# Side-chain swaps in a minibinder against flavodoxin

The target is flavodoxin from Bacillota.

Target sequence: MRTIILYYTFGGATMTEAEKLASELKADCVRVREKKKRGLFTAFLPGCPQAMKRKASDIEPLGVDLTGYDRIALGAPIWASYPAPAFNSMVKLLPANKEVELFFCSGGGDTSESRAGTIKLVEDMGCTVVSYRDVNTGGKPKKLEE

Starting minibinder: MSEEELREELKKMAKFFKENAPFIDEMKKKSKVFRELYEMIKDAIDSGSLEKFNEVLEAMENFMGEH

Folding the sequences together gives this model.
């Protein structure tokens, strides 16, 4: 089984979880970057409203062909009980007929309010969600380099 | 971030809050973190207190570290 992890991270907590998961699964691990870097204020506004509206942000090219993997894991921070906007961008890249794992990171939030809609987004791409986790990453993550 | 830059960013946020009030009210109900930050920002702007502006900056840095 070939597994790849795609993740978006803002403060580093999702990156830490993604790197841990990649080691556990012996998976390839690719960071997804938005074309326009967000600062503190733009992650809050308009970032949280964008997440709640399921907007897909503009991301840099992925640089990898997903069709060669059997399982794809998608990771993102939780913004206002929704996955961050780059998650919606990653969903649009999914090839059909893949097993998908989802993990969403925060210091204490959860996605119970948005979960059913998130699963539907993945299923609408022709994929199956085989794992869904809200992960409490707690503490201070490592600072990100630009 | 300079004090002038911080004040300007908070003014942009206040304008956004006013222009999108029904949607902001919905977000405040769905997220305690969002509601708490909204209240701190509004209080800092209303008071003009430098101490409160610095508290907003600290709270937003903690938000970034948790997400």
């Amino acid at each position: 089984m070939r597994t790849i992890i795609l993740y978006y991270t803002f403060g580093g907590a999702t990156m830490t979880e993604a790197e841990k998961l990649a080691s556990e699964l012996k998976a390839d691990c690719v960071r997804v970057r938005e074309k326009k870097k967000r600062g503190l204020f733009t992650a809050f506004l308009p970032g949280c409203p964008q997440a709640m509206k399921r907007k897909a942000s503009d991301i840099e090219p992925l640089g990898v062909d997903l069709t060669g993997y059997d399982r794809i894991a998608l990771g993102a921070p939780i913004w206002a009980s929704y996955p961050a906007p780059a998650f919606n961008s990653m969903v649009k890249l999914l090839p059909a007929n893949k097993e998908v794992e989802l993990f969403f990171c925060s210091g204490g939030g959860d996605t119970s309010e948005s979960r059913a809609g998130t699963i539907k987004l993945v299923e609408d791409m022709g994929c199956t969600v085989v794992s869904y986790r809200d992960v409490n990453t707690g503490g201070k993550p490592k600072k990100l380099e630009e | 971030m300079s004090e002038e830059e911080l004040r300007e960013e908070l003014k942009k946020m206040a304008k956004f809050f006013k222009e999108n009030a029904p949607f902001i009210d919905e977000m405040k109900k769905k997220s305690k973190v969002f509601r708490e930050l909204y209240e701190m920002i509004k209080d800092a702007i209303d008071s003009g207190s430098l101490e409160k502006f610095n508290e907003v900056l600290e709270a937003m840095e903690n938000f970034m570290g948790e997400h």

Every structure and every change in binding reported here is a prediction rather than a measurement.

## F23->L + F34->M

The first mutant replaces two binder phenylalanines, F23 in helix 1 and F34 in helix 2. Their contacts are unknown, because the starting design cannot be placed reliably on the target. The mutant looks like neither a better nor a worse predicted binder than the template, meaning the best design so far, and is not kept. Its placement is also uncertain. Both swaps preserve hydrophobic character, which may explain the similar result, although opposing effects could also cancel.

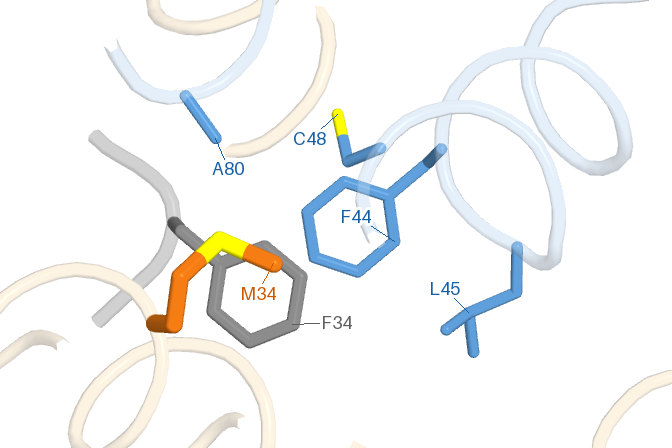
F34->M beside target F44, L45, C48 and A80, with the old side chain in gray, the new one in orange and target residues in blue. In every panel, a dashed line is a polar contact in that particular model; some don't hold up in repeat predictions, and the text doesn't count them.

## F17->W

This swap enlarges the aromatic ring of binder F17 in helix 1, whose partners are likewise unresolved. It likely makes the design a looser binder than the template, which is retained. No dependable binding mode emerges, so contacts cannot explain the loss.

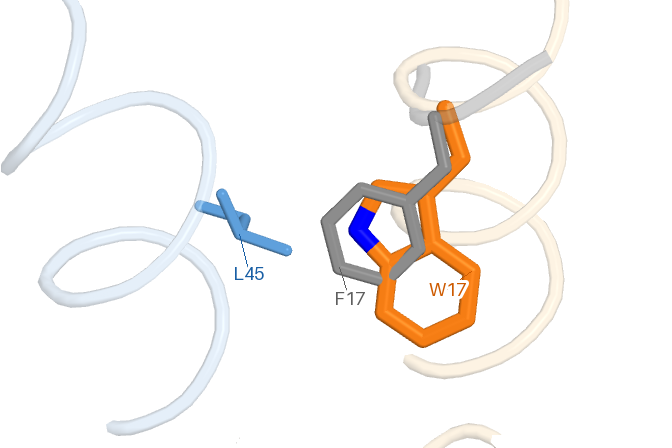
F17->W near target L45, with the old binder laid onto the new pose.

## L37->Y

In helix 2, binder L37, which has no assignable contacts in the starting design, becomes tyrosine. The prediction reads as a probable loss in affinity, and leucine stays. The tyrosine cannot be located against the target either; its bulk or its hydroxyl may simply fit less well.

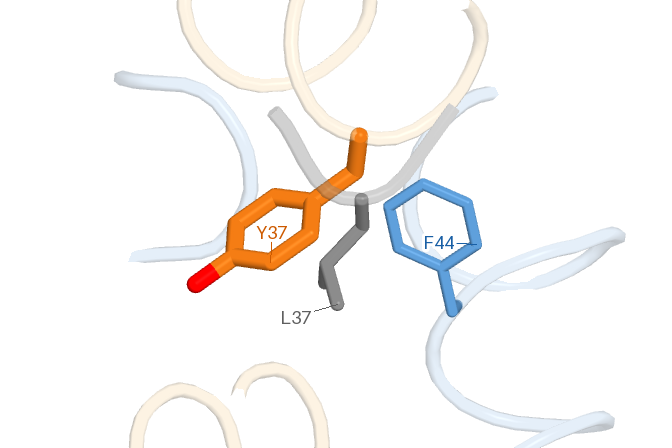
L37->Y beside target F44.

## F16->Y + Y38->H

Binder F16 in helix 1 gains a hydroxyl, while Y38 in helix 2 becomes the smaller histidine. What the old residues touch is uncertain. For this mutant, the modelled interface binds better, and both swaps enter the template.

The complex now has a credible arrangement, in which binder Y16 rests against target L45 and binder H38 only grazes target F44. An aromatic ring suits a leucine neighbour, but phenylalanine also offers one, and neither swap can be credited separately.

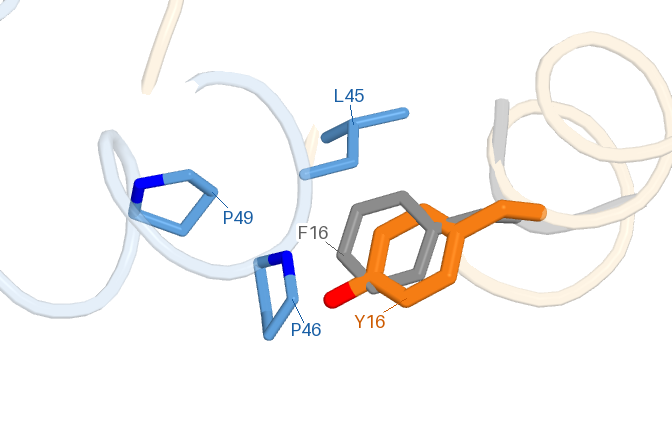
F16->Y with target L45, P46 and P49.

## K32->M + M64->K

Binder K32 in helix 2 has no persistent target contact, whereas M64 in helix 3 nestles among target A43, F44, C48 and W79. When their residue types are exchanged, predicted binding falls sharply, and the mutant is discarded. It no longer has a well-defined position on the target. The cost of placing a charged lysine among nonpolar groups is a plausible cause, though a contribution from K32->M cannot be excluded.

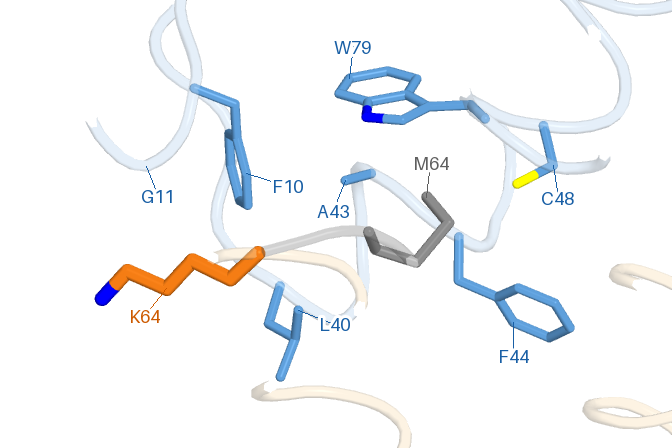
M64->K laid onto the earlier design's pose, among target residues including A43, F44, C48 and W79.

## H67->S

The binder's C-terminal loop residue, H67, lightly brushes target G138, G139 and P141. Taken on its own, the swap to serine appears to favor predicted binding, and it is carried forward. S67 holds no lasting target contact, but binder Y16 now reaches target P46 and binder M64 reaches target L40. The benefit may therefore be indirect, with a small terminal residue letting the helices settle more fully onto the hydrophobic surface.

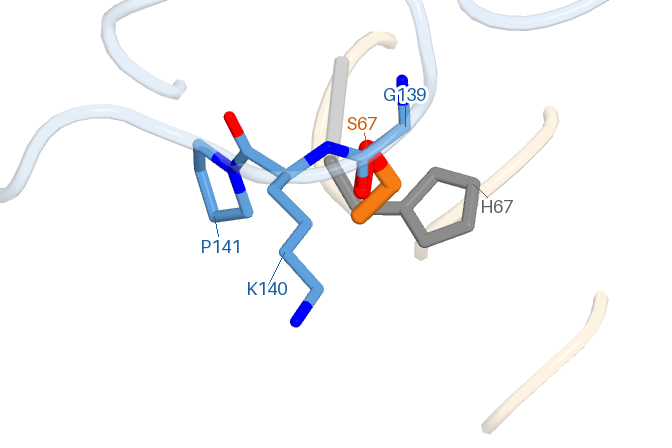
H67->S near target G139, K140 and P141.

## S67->Y

The same terminal position, where serine has no regular partner, now receives tyrosine. The mutant looks like a worse binder than the template in the prediction, so S67 remains. Binder Y67 lies against target S106 and forms a backbone-to-backbone hydrogen bond with target G107, while binder E61 loses target L40. As with histidine, a ring at the terminus may engage the target at the expense of helix 3. New local contacts need not improve the whole interface.

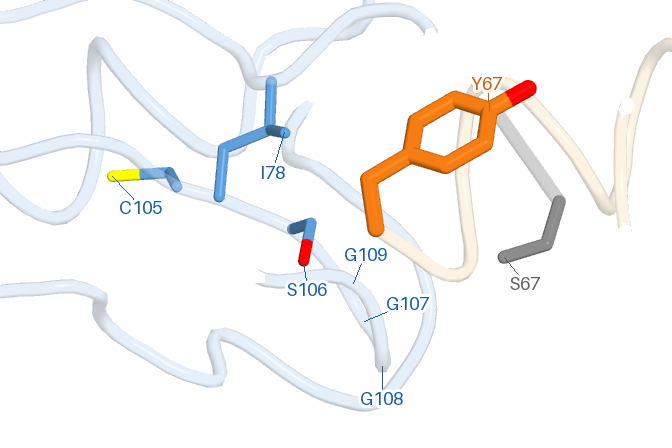
S67->Y near target C105, S106 and G107, with the old binder laid onto the new pose.

## E61->P

Binder E61, in helix 3, leans on target L40. Proline here likely makes the design a far looser binder than the template, and it is not adopted. The mutant has no trustworthy docking geometry. Proline lacks the amide hydrogen needed for helical hydrogen bonding, so it probably distorts the helix that also presents binder M64.

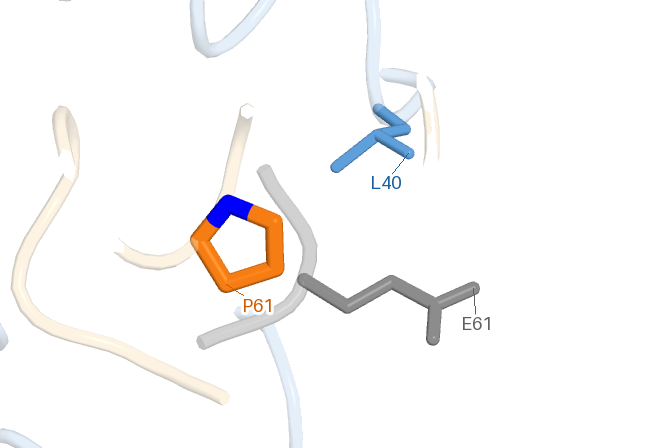
E61->P beside target L40.

## M27->H + E51->K

Binder M27 in helix 1, which touches target C48, P49 and M52, becomes histidine. Binder E51 in helix 3, without a consistent target partner, reverses its charge. The computed result is probably a large loss in affinity, and the template is unchanged. The new contacts cannot be established. A rigid, polar histidine may be a poor substitute for methionine on this nonpolar patch, but the charge reversal could also matter.

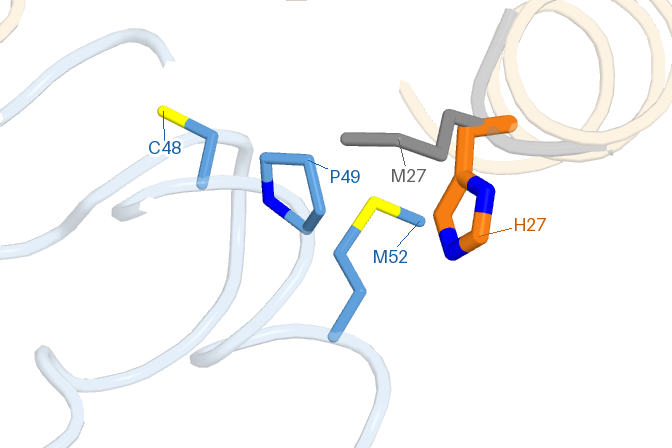
M27->H laid onto the earlier design's pose, with target C48, P49 and M52.

## K30->L + S31->H

Binder K30, at the end of helix 1, contacts target M52 and E113, and the adjacent loop residue S31 contacts target A80. With leucine and histidine in their places, the modelled interface binds far worse, and neither swap is kept.

Neither new side chain stays in touch with the target, and the binder shifts. Binder L10 gains target F41, and binder F34 gains target P49 and M52, but binder Y16, F17 and M27 lose target P49, F44 and C48, respectively. The junction between the helices thus seems to influence how helix 1 sits, although this mutant does not separate the two swaps.

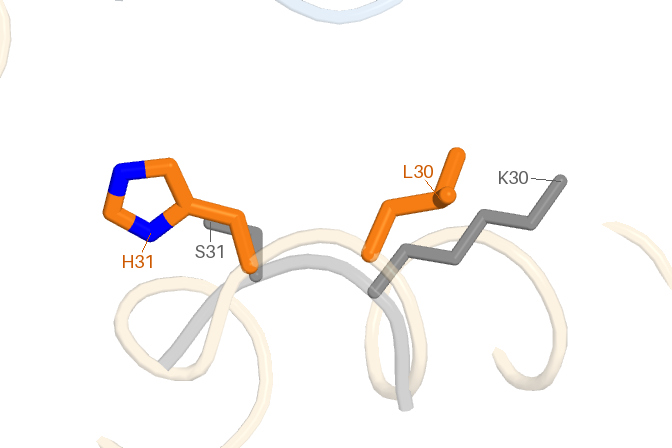
K30->L + S31->H, with the old binder laid onto the new pose and no target residue close enough to be drawn.

## E61->M

Binder E61, the neighbour of target L40, is now replaced by methionine, which is well suited to helices. Predicted binding goes down, and glutamate is retained. M61 still touches target L40, but binder M64 no longer does, and binder Y16 and K30 lose target P46 and E113, respectively. Methionine may compete for L40 and alter the seating elsewhere. A hydrophobic neighbour does not necessarily call for a more hydrophobic side chain.

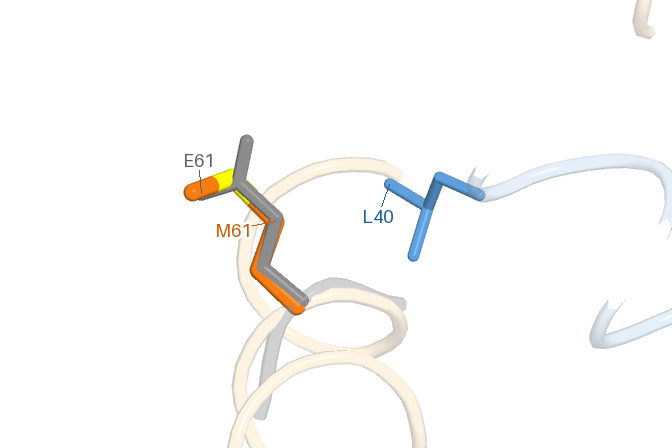
E61->M beside target L40.

## F17->Y

In the current template, binder F17 in helix 1 sits against target F44 and L45. By itself, adding a hydroxyl to its ring appears to strongly disfavor predicted binding, and the swap is dropped. The mutant cannot be positioned with confidence. Together with the earlier tryptophan result, this suggests a snug nonpolar site with little tolerance for extra bulk or polarity.

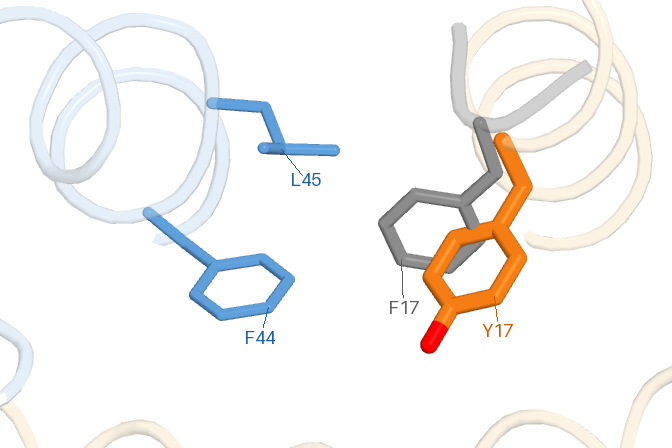
F17->Y laid onto the earlier design's pose, with target F44 and L45.

## Y16->A

Binder Y16 in helix 1 spans target L45, P46 and P49, and alanine removes its ring. The mutant looks like a much worse predicted binder than the template, which keeps Y16.

A16 reaches only target L45, and the binder moves. Binder F23, I24 and F53 pick up target M52, L45 and F41, respectively, while binder M1 loses target F41 and binder M13 loses target F44 and L45. Aromatic faces pack well against proline, so the ring probably helps hold helix 1 in register. Whether the hydroxyl matters remains open.

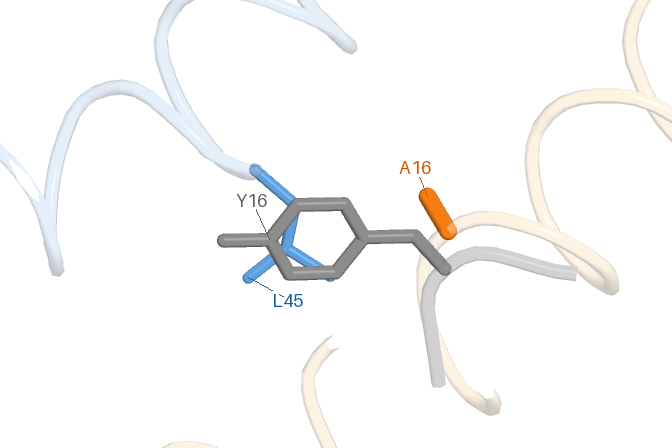
Y16->A near target L45, with the old binder laid onto the new pose.

## F17->M

Here the ring of binder F17, in contact with target F44 and L45, gives way to a flexible nonpolar chain. This likely makes the design a much looser binder, and the template stands. M17 keeps target L45 but not F44, while binder K30 loses target E113 and binder F34 loses target A80. Hydrophobicity alone seems insufficient: the results for tryptophan, tyrosine and methionine all point to a preference for phenylalanine's compact, nonpolar ring.

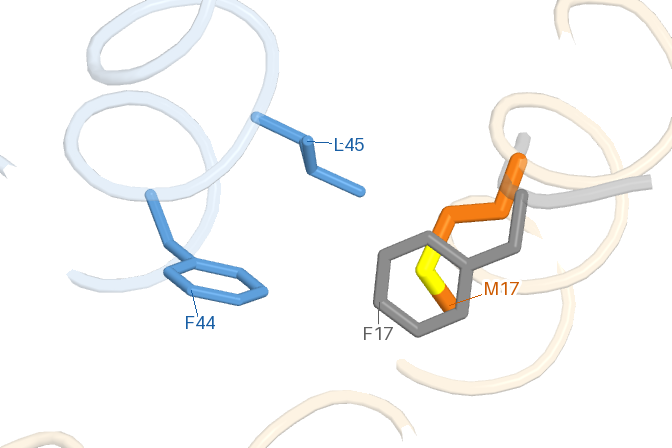
F17->M with target F44 and L45.

## S31->H

Binder S31, the loop residue touching target A80, becomes histidine, this time with K30 intact. The prediction points to a probable steep loss in affinity, so serine stays.

H31 keeps the contact with target A80 and hydrogen-bonds to its backbone, and binder F63 and S67 gain target F44 and W79, respectively. However, binder F17 loses target F44, and binder F34 loses target C48 and A80. The larger residue may displace central packing that is worth more than the new bond. This swap could suffice to explain the result of K30->L + S31->H, leaving the effect of K30->L unknown.

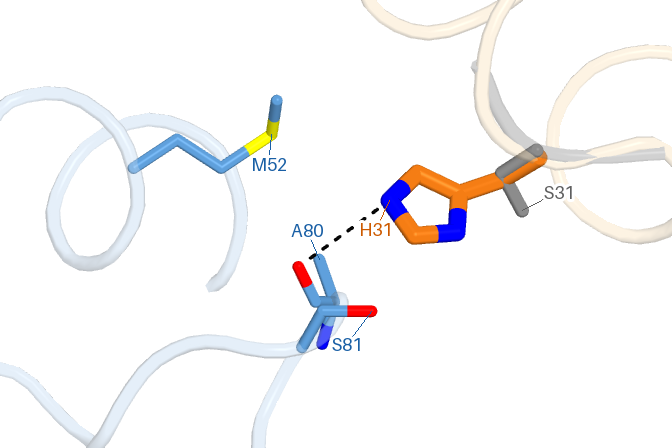
S31->H with target M52, A80 and S81.

## M64->F

Binder M64 in helix 3, surrounded by target L40, A43, F44, C48 and W79, becomes phenylalanine. The modelled interface binds better, and the mutant becomes the template. F64 keeps all these partners and adds target F10, although binder F34 gives up target A80. A rigid ring probably fills this aromatic-rich pocket more completely, a reading consistent with the poor result of the mutant carrying lysine here.

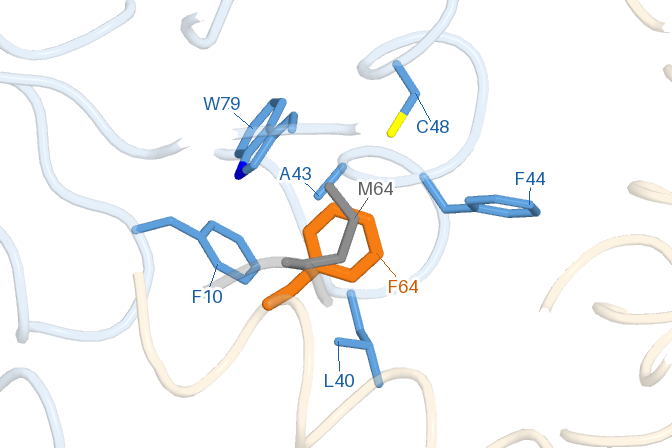
M64->F among target F10, L40, A43, F44, C48 and W79.

## F16->Y + Y38->H + M64->F + H67->S

The best design overall combines these swaps. It is predicted to bind far better than the start, and its interface is modelled with confidence.

Final sequence: MSEEELREELKKMAKYFKENAPFIDEMKKKSKVFRELHEMIKDAIDSGSLEKFNEVLEAMENFFGES

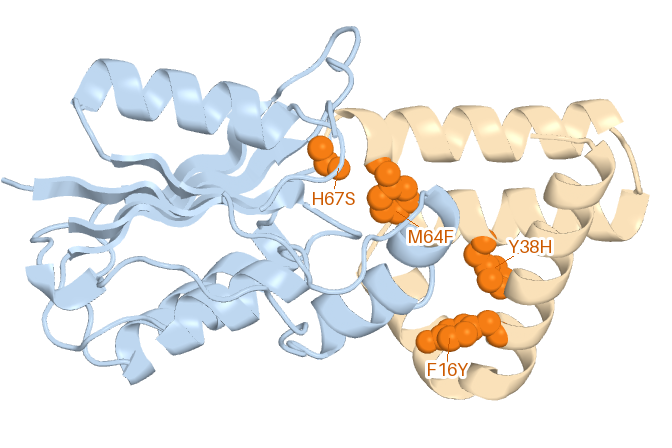
The final complex, with the target in pale blue, the binder in pale orange and the side chains that differ from the start as orange spheres.

The predictions favor a binder that covers the target's hydrophobic stretch from L40 to M52. Along binder helix 1, M13 and F17 meet target F44 and L45, Y16 covers target L45, P46 and P49, and F23 and M27 reach target P49 and M52. Binder F34, L37, I41 and M60 gather around target F44, while binder F64 extends the interface to target F10 and W79.

Among the residues tried, the favored choices are phenylalanine at binder positions 17 and 64, an aromatic ring at 16, glutamate at 61, and small serines at 31 and 67. In the final model, S67 touches target P77 and makes backbone hydrogen bonds with target T9, F10 and T14, bonds that need no large side chain. The evidence for binder M27, K30 and H38 is less direct, because those positions change only in paired swaps.

The predictions disfavor proline within helix 3, bulky residues at binder positions 31 and 67, and probably charged or polar groups in the hydrophobic patch. Above all, they disfavor swaps that gain a peripheral contact while disturbing the packing around target L40, F44 and L45.